The target was the iron-sulfur cluster carrier protein from Pseudomonadota.

Target sequence: MNNTINKPIIIAHKVKNGLKRISSIKNIIAITSGKGGVGKSTTALNLAIAMGGLGAKVGILDADIYGPSLPILVGAKDYKPAVSENNCFVPLDKFGIKVMSFGFLVDSKTATIWRGAMVNKALNQLLNDTEWDELDYLFVDMPPGTGDIHLTMAQTIPLTATIVVTTPQDIALLDVGKSINMFHKLDIPCLGVVENMSTHICENCGHESDIFGFGGNTRLKNEYNLDLLAKLPLNLAICQHSDRGEPIVLKENSIANIYKTLAHNTHQQISLLPKDHSNSLSGVKVVVR

Starting minibinder sequence: MSKTIKAIIRFFENLLEEVEKEIKEAKKALDEDEVSEEVPALLEEEADFLKQQLKKIKKEAKN

Folding the sequences together gives this model.
């Protein structure tokens, strides 16, 4: 007996007016930061793996062409993509997600001179030249900063939403506001902020303490009407797992659970966004009796 | 030559074609005083970088 089930759980949501979704990808989520060194790439990867662990079809694209970190973080720095029948690069399939990086295509010794306009061209081409198959989510690990590169990417890539990764110090100084405002002007919603390096967990007793001051979250809410999606601790194990190409979300511990909660909250926030009306067939539920 | 190396060459060739198109448009705009000399000069640096990458990749593929 065939049961009627309402589908889909994960649907395509609205993108910027004038852009068309990539047909193989329901939702593209940009992971952004105002500056480097905030743990954005590690956060993006662990979130993507956690989202795949919830049963979503997930990919991640390393868009930091100057210093691609994803090949190291996934333990595949020497991976060379195969080519599909469609002459597209086959992404690495690892940890239950699909992984693509400019670092898979270019020798690290030769990737030292990229200009902003060329970065955008290269990224858009890699996005379209990759065989993603059928994804519910593609996470794009953006280059750090809020310059012309990011504006152009936001205007040319059919983004569903953004997540901003930052630190308590940057929130307190509102350094993240430029990134939030840029995407807001382009009608690209921000799902919220991930505060990395927010607390210190004592390795001896597990006691949690705030390393940086308070009040940044209140200012973020008051200034931008945004909430935190997660607070990630400053923890040596996160760095150690990253260095070994063994994402910490794969473990059974409290830090991994923070990323799993982040994935659940991200999915929930995306589900509240406006549906894609430009190609209504992808957003229409078919009730079969 | 492997399908992967051919695809990487094609990737850089497509980038170069886009930059060369922009150089042509930038030189026309320069002749019309719509942009400065820096605009086509920066694009030509991008093209030179891509040509160097293509030359290196193709040389390695012949070995």
């Amino acid at each position: 007996m065939n049961n009627t089930i309402n589908k889909p759980i994960i649907i395509a949501h609205k993108v910027k007016n004038g852009l068309k979704r990539i047909s193989s990808i329901k939702n593209i989520i940009a992971i952004t930061s105002g500056k480097g060194g905030v743990g954005k790439s590690t956060t993006a990867l662990n979130l993507a793996i956690a989202m795949g662990g919830l049963g979503a079809k997930v990919g991640i694209l390393d868009a930091d062409i100057y210093g691609p970190s994803l090949p190291i973080l996934v333990g595949a720095k020497d991976y060379k993509p195969a080519v599909s029948e469609n002459n597209c690069f086959v992404p690495l399939d690892k940890f239950g997600i699909k992984v693509m990086s400019f670092g898979f295509l270019v020798d690290s010794k030769t990737a030292t001179i990229w200009r902003g306009a060329m970065v955008n061209k290269a990224l858009n081409q890699l996005l379209n030249d990759t065989e993603w198959d059928e994804l519910d989510y593609l996470f794009v690990d953006m280059p750090p900063g809020t310059g012309d590169i990011h504006l152009t990417m936001a205007q040319t890539i059919p983004l569903t939403a953004t997540i901003v990764v930052t630190t308590p110090q940057d929130i307190a100084l509102l350094d993240v506001g430029k990134s939030i405002n840029m995407f807001h002007k382009l009608d690209i919603p921000c799902l919220g902020v991930v505060e990395n390096m927010s607390t210190h967990i004592c390795e001896n007793c597990g006691h949690e303490s705030d390393i940086f001051g308070f009040g940044g979250n209140t200012r973020l809410k008051n200034e931008y009407n945004l909430d935190l999606l997660a607070k990630l601790p400053l923890n040596l194990a996160i760095c150690q797992h990253s260095d070994r190409g063994e994402p910490i979300v794969l473990k059974e511990n409290s830090i991994a659970n923070i990323y799993k909660t982040l994935a659940h909250n991200t999915h929930q926030q995306i589900s509240l966004l406006p549906k894609d009306h430009s190609n209504s067939l992808s957003g229409v539920k078919v009730v079969v009796r | 030559m492997s399908k992967t190396i051919k695809a990487i060459i094609r990737f850089f060739e497509n980038l170069l074609e886009e930059v060369e198109k922009e150089i042509k448009e930038a030189k026309k705009a320069l002749d019309e005083d719509e942009v400065s000399e820096e605009v086509p000069a920066l694009l030509e640096e991008e093209a030179d970088f891509l040509k160097q990458q293509l030359k290196k990749i193709k040389k390695e593929a012949k070995n």

All structures and outcomes described here were computed, not measured.

## Round 1

Phe11→Thr/Asn14→Pro/Glu46→Tyr was applied to the starting binder, the first template. Phe11, in helix 1, lay against the target's Phe89, Leu105, Ala122, Gln125 and Leu126, while Asn14 grazed Gln125. Glu46, in helix 2, met the target's Arg115 and Met118 and formed a salt bridge with Lys121. Predicted binding was far weaker than the template's. No reliable pose emerged; the lost ring, the lost charge or a helix-breaking proline could each have contributed.

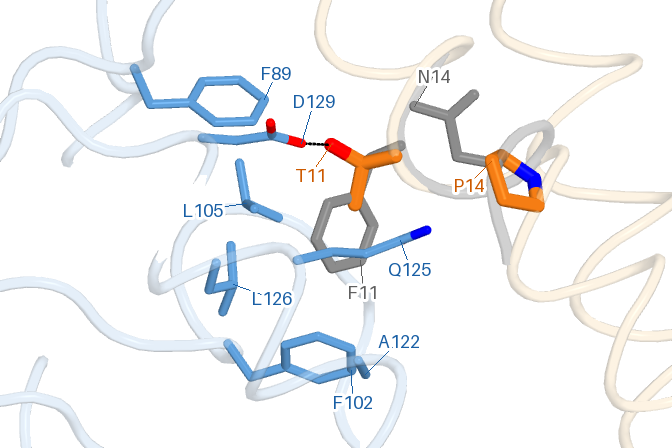
Phe11→Thr/Asn14→Pro near the target's Phe89, Gln125 and Asp129, with old side chains gray, new ones orange and target residues blue. Here and below, any dashes link polar atoms that lie close in one sampled model; only those that persist from model to model count as bonds in the text.

## Round 2

Phe11→Met/Leu50→Gln altered the same ring and a helix 2 leucine resting on the target's Met118. The target was predicted to be bound far worse. The binder could not be placed with confidence, perhaps because a flexible chain and a polar amide were poor substitutes on these hydrophobic surfaces.

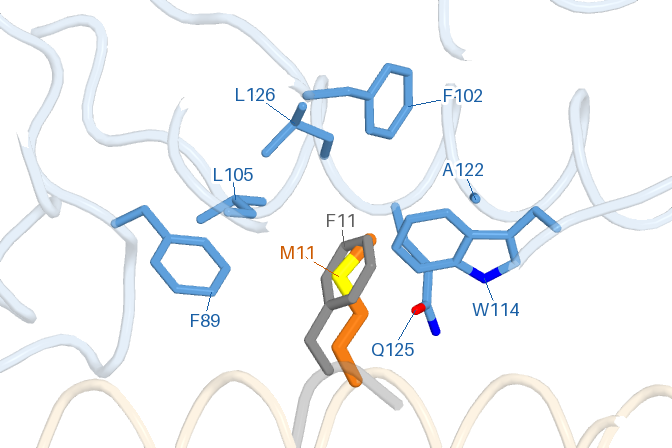
Phe11→Met beside the target's Phe89, Leu105 and Leu126.

## Round 3

Glu22→Ile/Leu42→Tyr/Leu50→Gln replaced residues that, respectively, paired with the target's Lys121, brushed Arg115 and lay on Met118. The computed verdict was impairment. Gln50 reached the target's Trp114 and Met118, but Tyr42 only skimmed Gly116 and Ala117. Ile22 forfeited the salt bridge and the binder's Glu18 also left Lys121, so neglect of that lysine may have been costly.

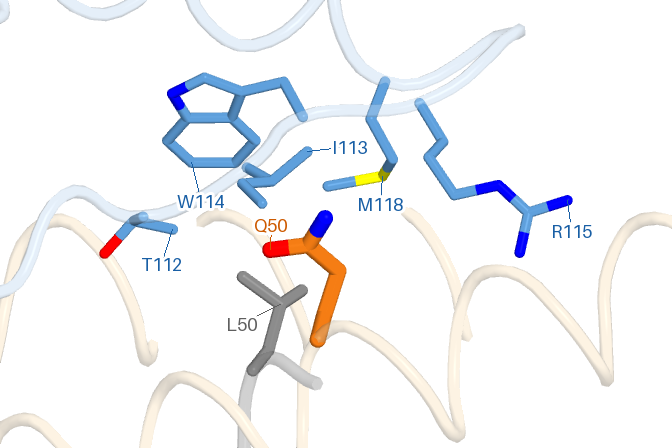
Leu50→Gln beside the target's Trp114 and Met118.

## Round 4

Lys3→Ile/Glu46→Leu/Leu50→Phe changed the residue touching the target's Val83 and two that touched Met118. Modelled binding was far weaker, with no dependable pose. Removing the acid between the target's Arg115 and Lys121 was a plausible, though unisolated, cause.

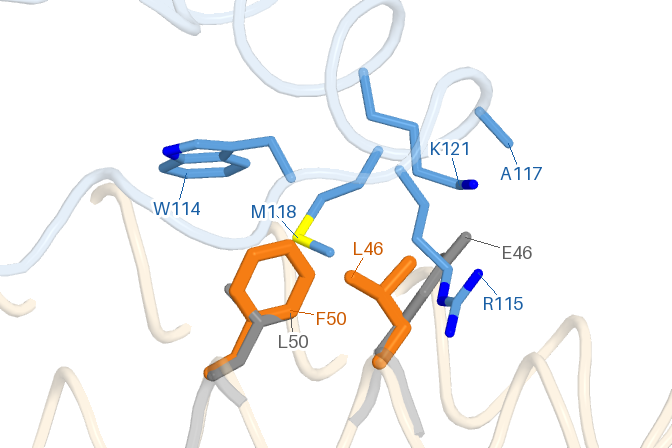
Glu46→Leu/Leu50→Phe, overlaid on the template's pose, near the target's Arg115, Met118 and Lys121.

## Round 5

Phe11→Leu/Glu18→Gln replaced the ring and a helix 1 acid lying against the target's Lys121. The variant was expected to bind worse than the template. Gln18 hydrogen-bonded to the target's Gln125, but Leu11 retained only Phe89, suggesting that it was too small to span the pocket.

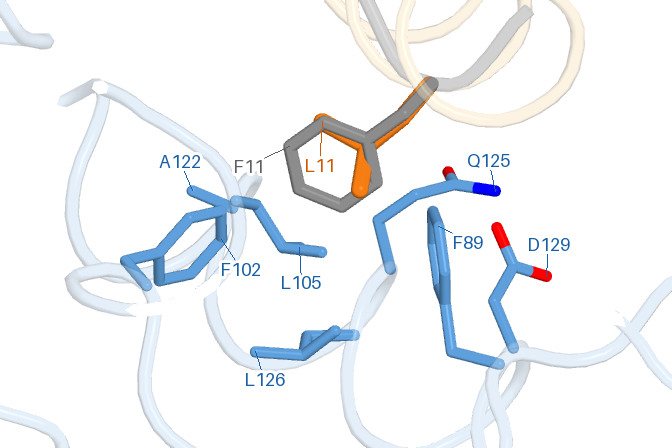
Phe11→Leu among the target's Phe89, Ala122 and Leu126.

## Round 6

Asn14→Lys/Glu46→Asp changed the residue at the edge of the target's Gln125 and the acid paired with Lys121. The prediction was improvement, and this variant became the template. Lys14 lay along Gln125 and formed a salt bridge with the target's Asp129, while the shorter Asp46 switched its bridge to Arg115. Either pairing could have supplied the gain.

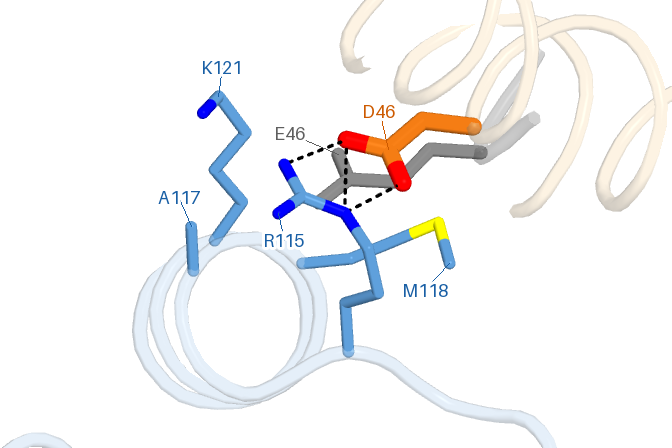
Glu46→Asp near the target's Arg115 and Lys121.

## Round 7

Val19→Ile/Asp46→Lys enlarged a helix 1 residue that grazed the target's Lys121 and reversed the charge paired with Arg115. Predicted binding was far weaker. Ile19 reached the target's Met118, but the Arg115 bridge vanished and the binder's Phe49 left Trp114. Lys46, still against Arg115, was probably repelled by it.

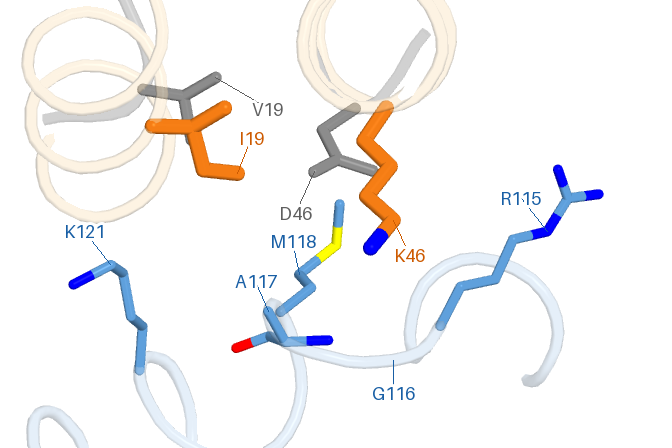
Asp46→Lys/Val19→Ile near the target's Arg115, Met118 and Lys121.

## Round 8

In Ile8→Leu/Arg10→Lys/Asp46→Glu, the original residues lay on the target's Phe89 and Leu105, brushed Asn87 and bridged to Arg115, respectively. The target was modelled as less well bound. Leu8 lost Phe89, while Lys10 remained peripheral. Glu46 returned to Lys121, leaving Arg115 to the binder's Glu45. Poorer packing or the rearranged charges may have been responsible.

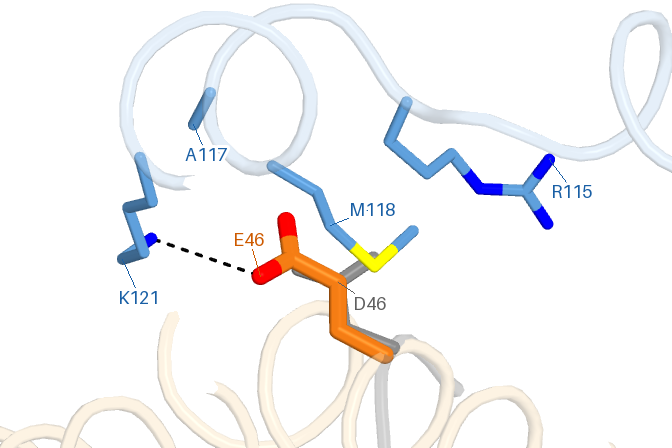
Asp46→Glu near the target's Arg115 and Lys121.

## Round 9

Phe11→Tyr/Gln53→Val added a hydroxyl to the pocket-bound ring and shortened a helix 2 residue that skimmed the target's Thr110. The computed verdict was no appreciable change, and the template was retained. Tyr11 kept the ring's contacts, reached the target's Leu105 and hydrogen-bonded to the Ala122 backbone, while Val53 found no stable partner. The pocket apparently tolerated tyrosine.

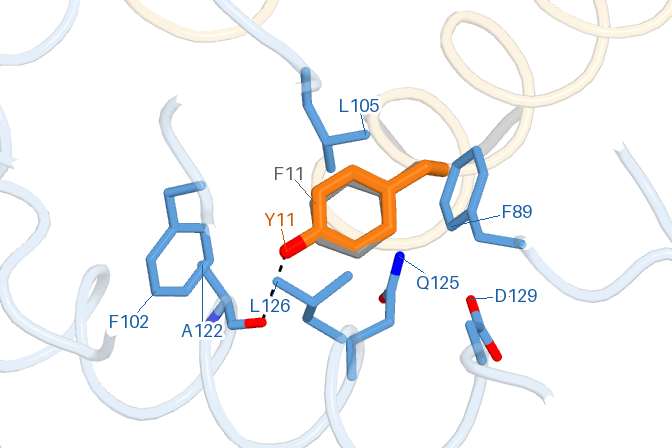
Phe11→Tyr among the target's Phe89, Leu105 and Ala122.

## Round 10

Phe11→Leu/Asp46→Glu altered both the pocket residue and the partner of the target's Arg115. Predicted binding was far weaker than the template's. Leu11 made only glancing contacts, and Glu46 again turned to the target's Lys121. The underfilled pocket probably explained why the drop exceeded that of round 8.

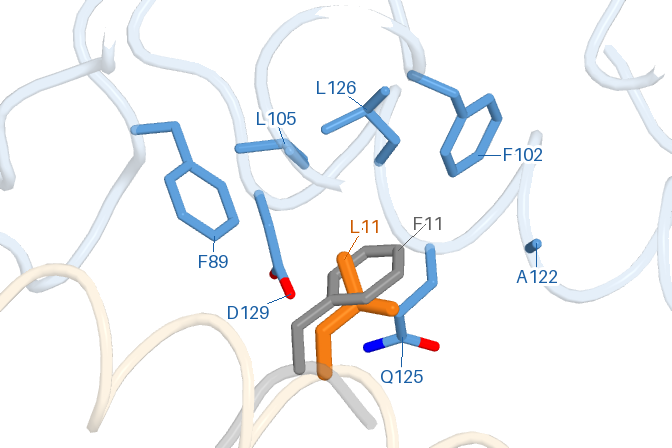
Phe11→Leu among the target's Phe89, Leu105 and Leu126.

## Round 11

Phe11→Ala/Val19→Ile cut the ring back to a methyl group and enlarged the valine near the target's Lys121. The variant was expected to bind far worse. Its placement was uncertain, consistent with the loss of a hydrophobic anchor.

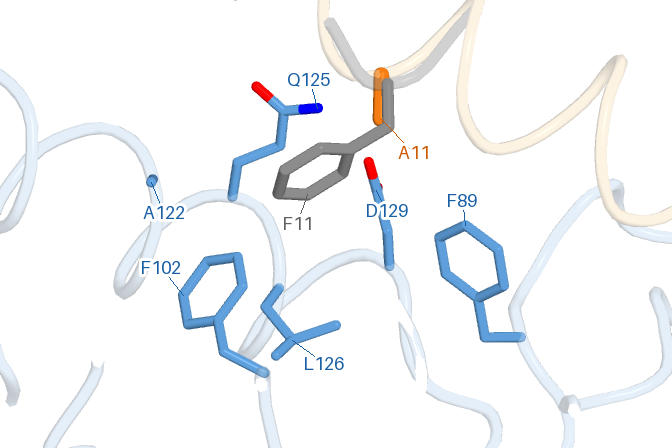
Phe11→Ala facing the target's Phe89, Ala122 and Leu126.

## Round 12

Ala7→Leu/Val19→Thr/Gln53→Val changed a small helix 1 residue on the target's Val83 and Phe89, and those bordering Lys121 and Thr110. The prediction was improvement, giving a new template. Leu7 extended to the target's Asn87 and Cys88, Thr19 hydrogen-bonded to Lys121, and Val53 settled against Thr110. Fuller coverage of the Val83–Phe89 loop plausibly helped, although no mutation was tested alone.

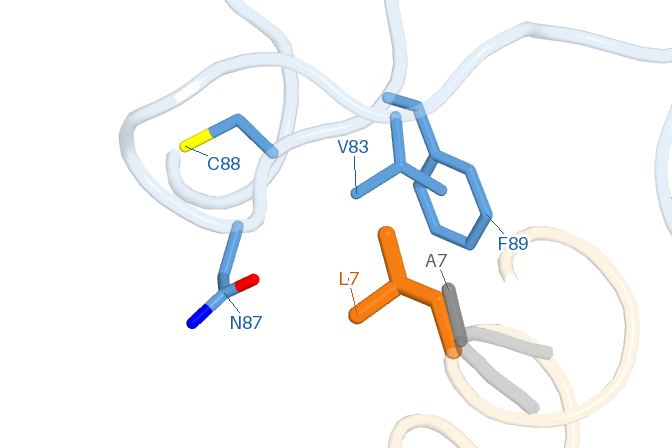
Ala7→Leu against the target's Val83, Asn87, Cys88 and Phe89.

## Round 13

Phe11→Tyr/Phe49→Lys/Leu50→Phe changed the pocket ring, a helix 2 ring on the target's Ile113, Trp114 and Met118, and the leucine on Met118. Modelled binding was stronger, and the variant became the template. Tyr11 added the target's Phe102 and Leu105 and bonded to the Ala122 backbone. Lys49 hydrogen-bonded to the target's Ile113 backbone and Phe50 covered Trp114 and Met118, although Thr19 lost its bond to Lys121. Since Tyr11 had brought no clear gain in round 9, helix 2 may have contributed; Phe50 was evidently tolerated here, despite round 4.

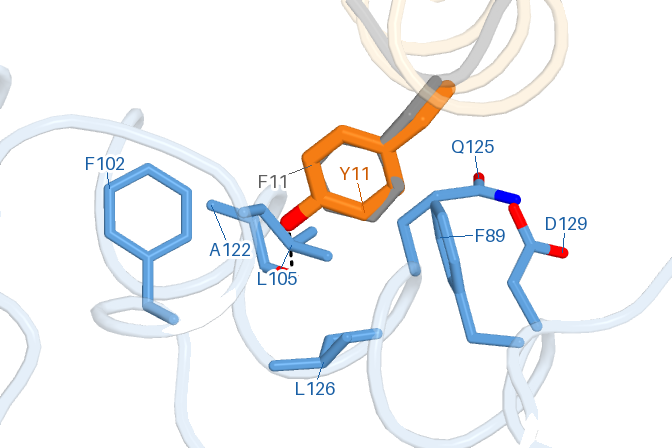
Phe11→Tyr among the target's Phe102, Leu105 and Ala122.

## Round 14

Arg10→Glu/Asp31→Gly/Ala41→Arg changed binder residues with no persistent target contact. The target was predicted to be bound far worse, and no trustworthy pose was obtained. The contacts did not explain this; glycine may have destabilized helix 1, or the altered charges may have interfered.

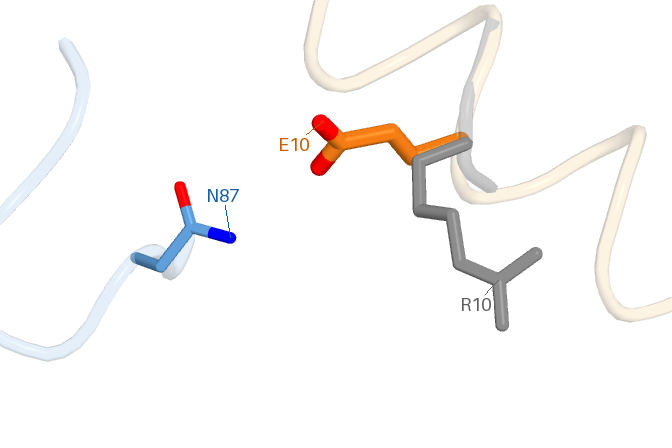
Arg10→Glu, overlaid on the template's pose, near the target's Asn87.

## Preferences of the target

The best design came from round 13 and carried the mutations of rounds 6, 12 and 13. It was predicted to bind far better than the starting design, with a confidently modelled interface.

Final sequence: MSKTIKLIIRYFEKLLEETEKEIKEAKKALDEDEVSEEVPALLEEDADKFKQVLKKIKKEAKN

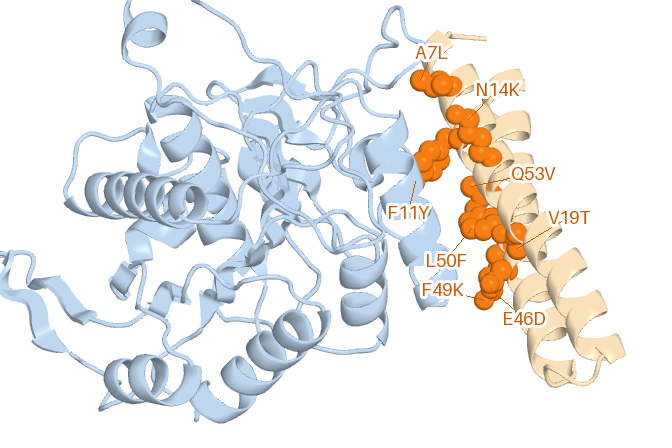
The final complex, with the target pale blue, the binder pale orange and side chains that differ from the start as orange spheres.

The predictions favored an aromatic residue, Phe or Tyr, at binder position 11, filling the pocket around the target's Phe89, Ala122 and Leu126. Hydrophobic Leu7, Ile8, Phe12 and Leu15 surrounded it. On helix 2, the favored arrangement put Phe50 over the target's Trp114 and Met118, Lys49 at the Ile113 backbone and Val53 on Thr110. Charges were complementary, with binder Lys14 opposite Asp129, Glu22 opposite Lys121 and the short Asp46 opposite Arg115.

Although mutations were always combined, the predictions argued against non-aromatic residues at binder position 11, loss of the acid at 22 or 46, glutamine at 50, and proline or glycine substitutions within helix 1.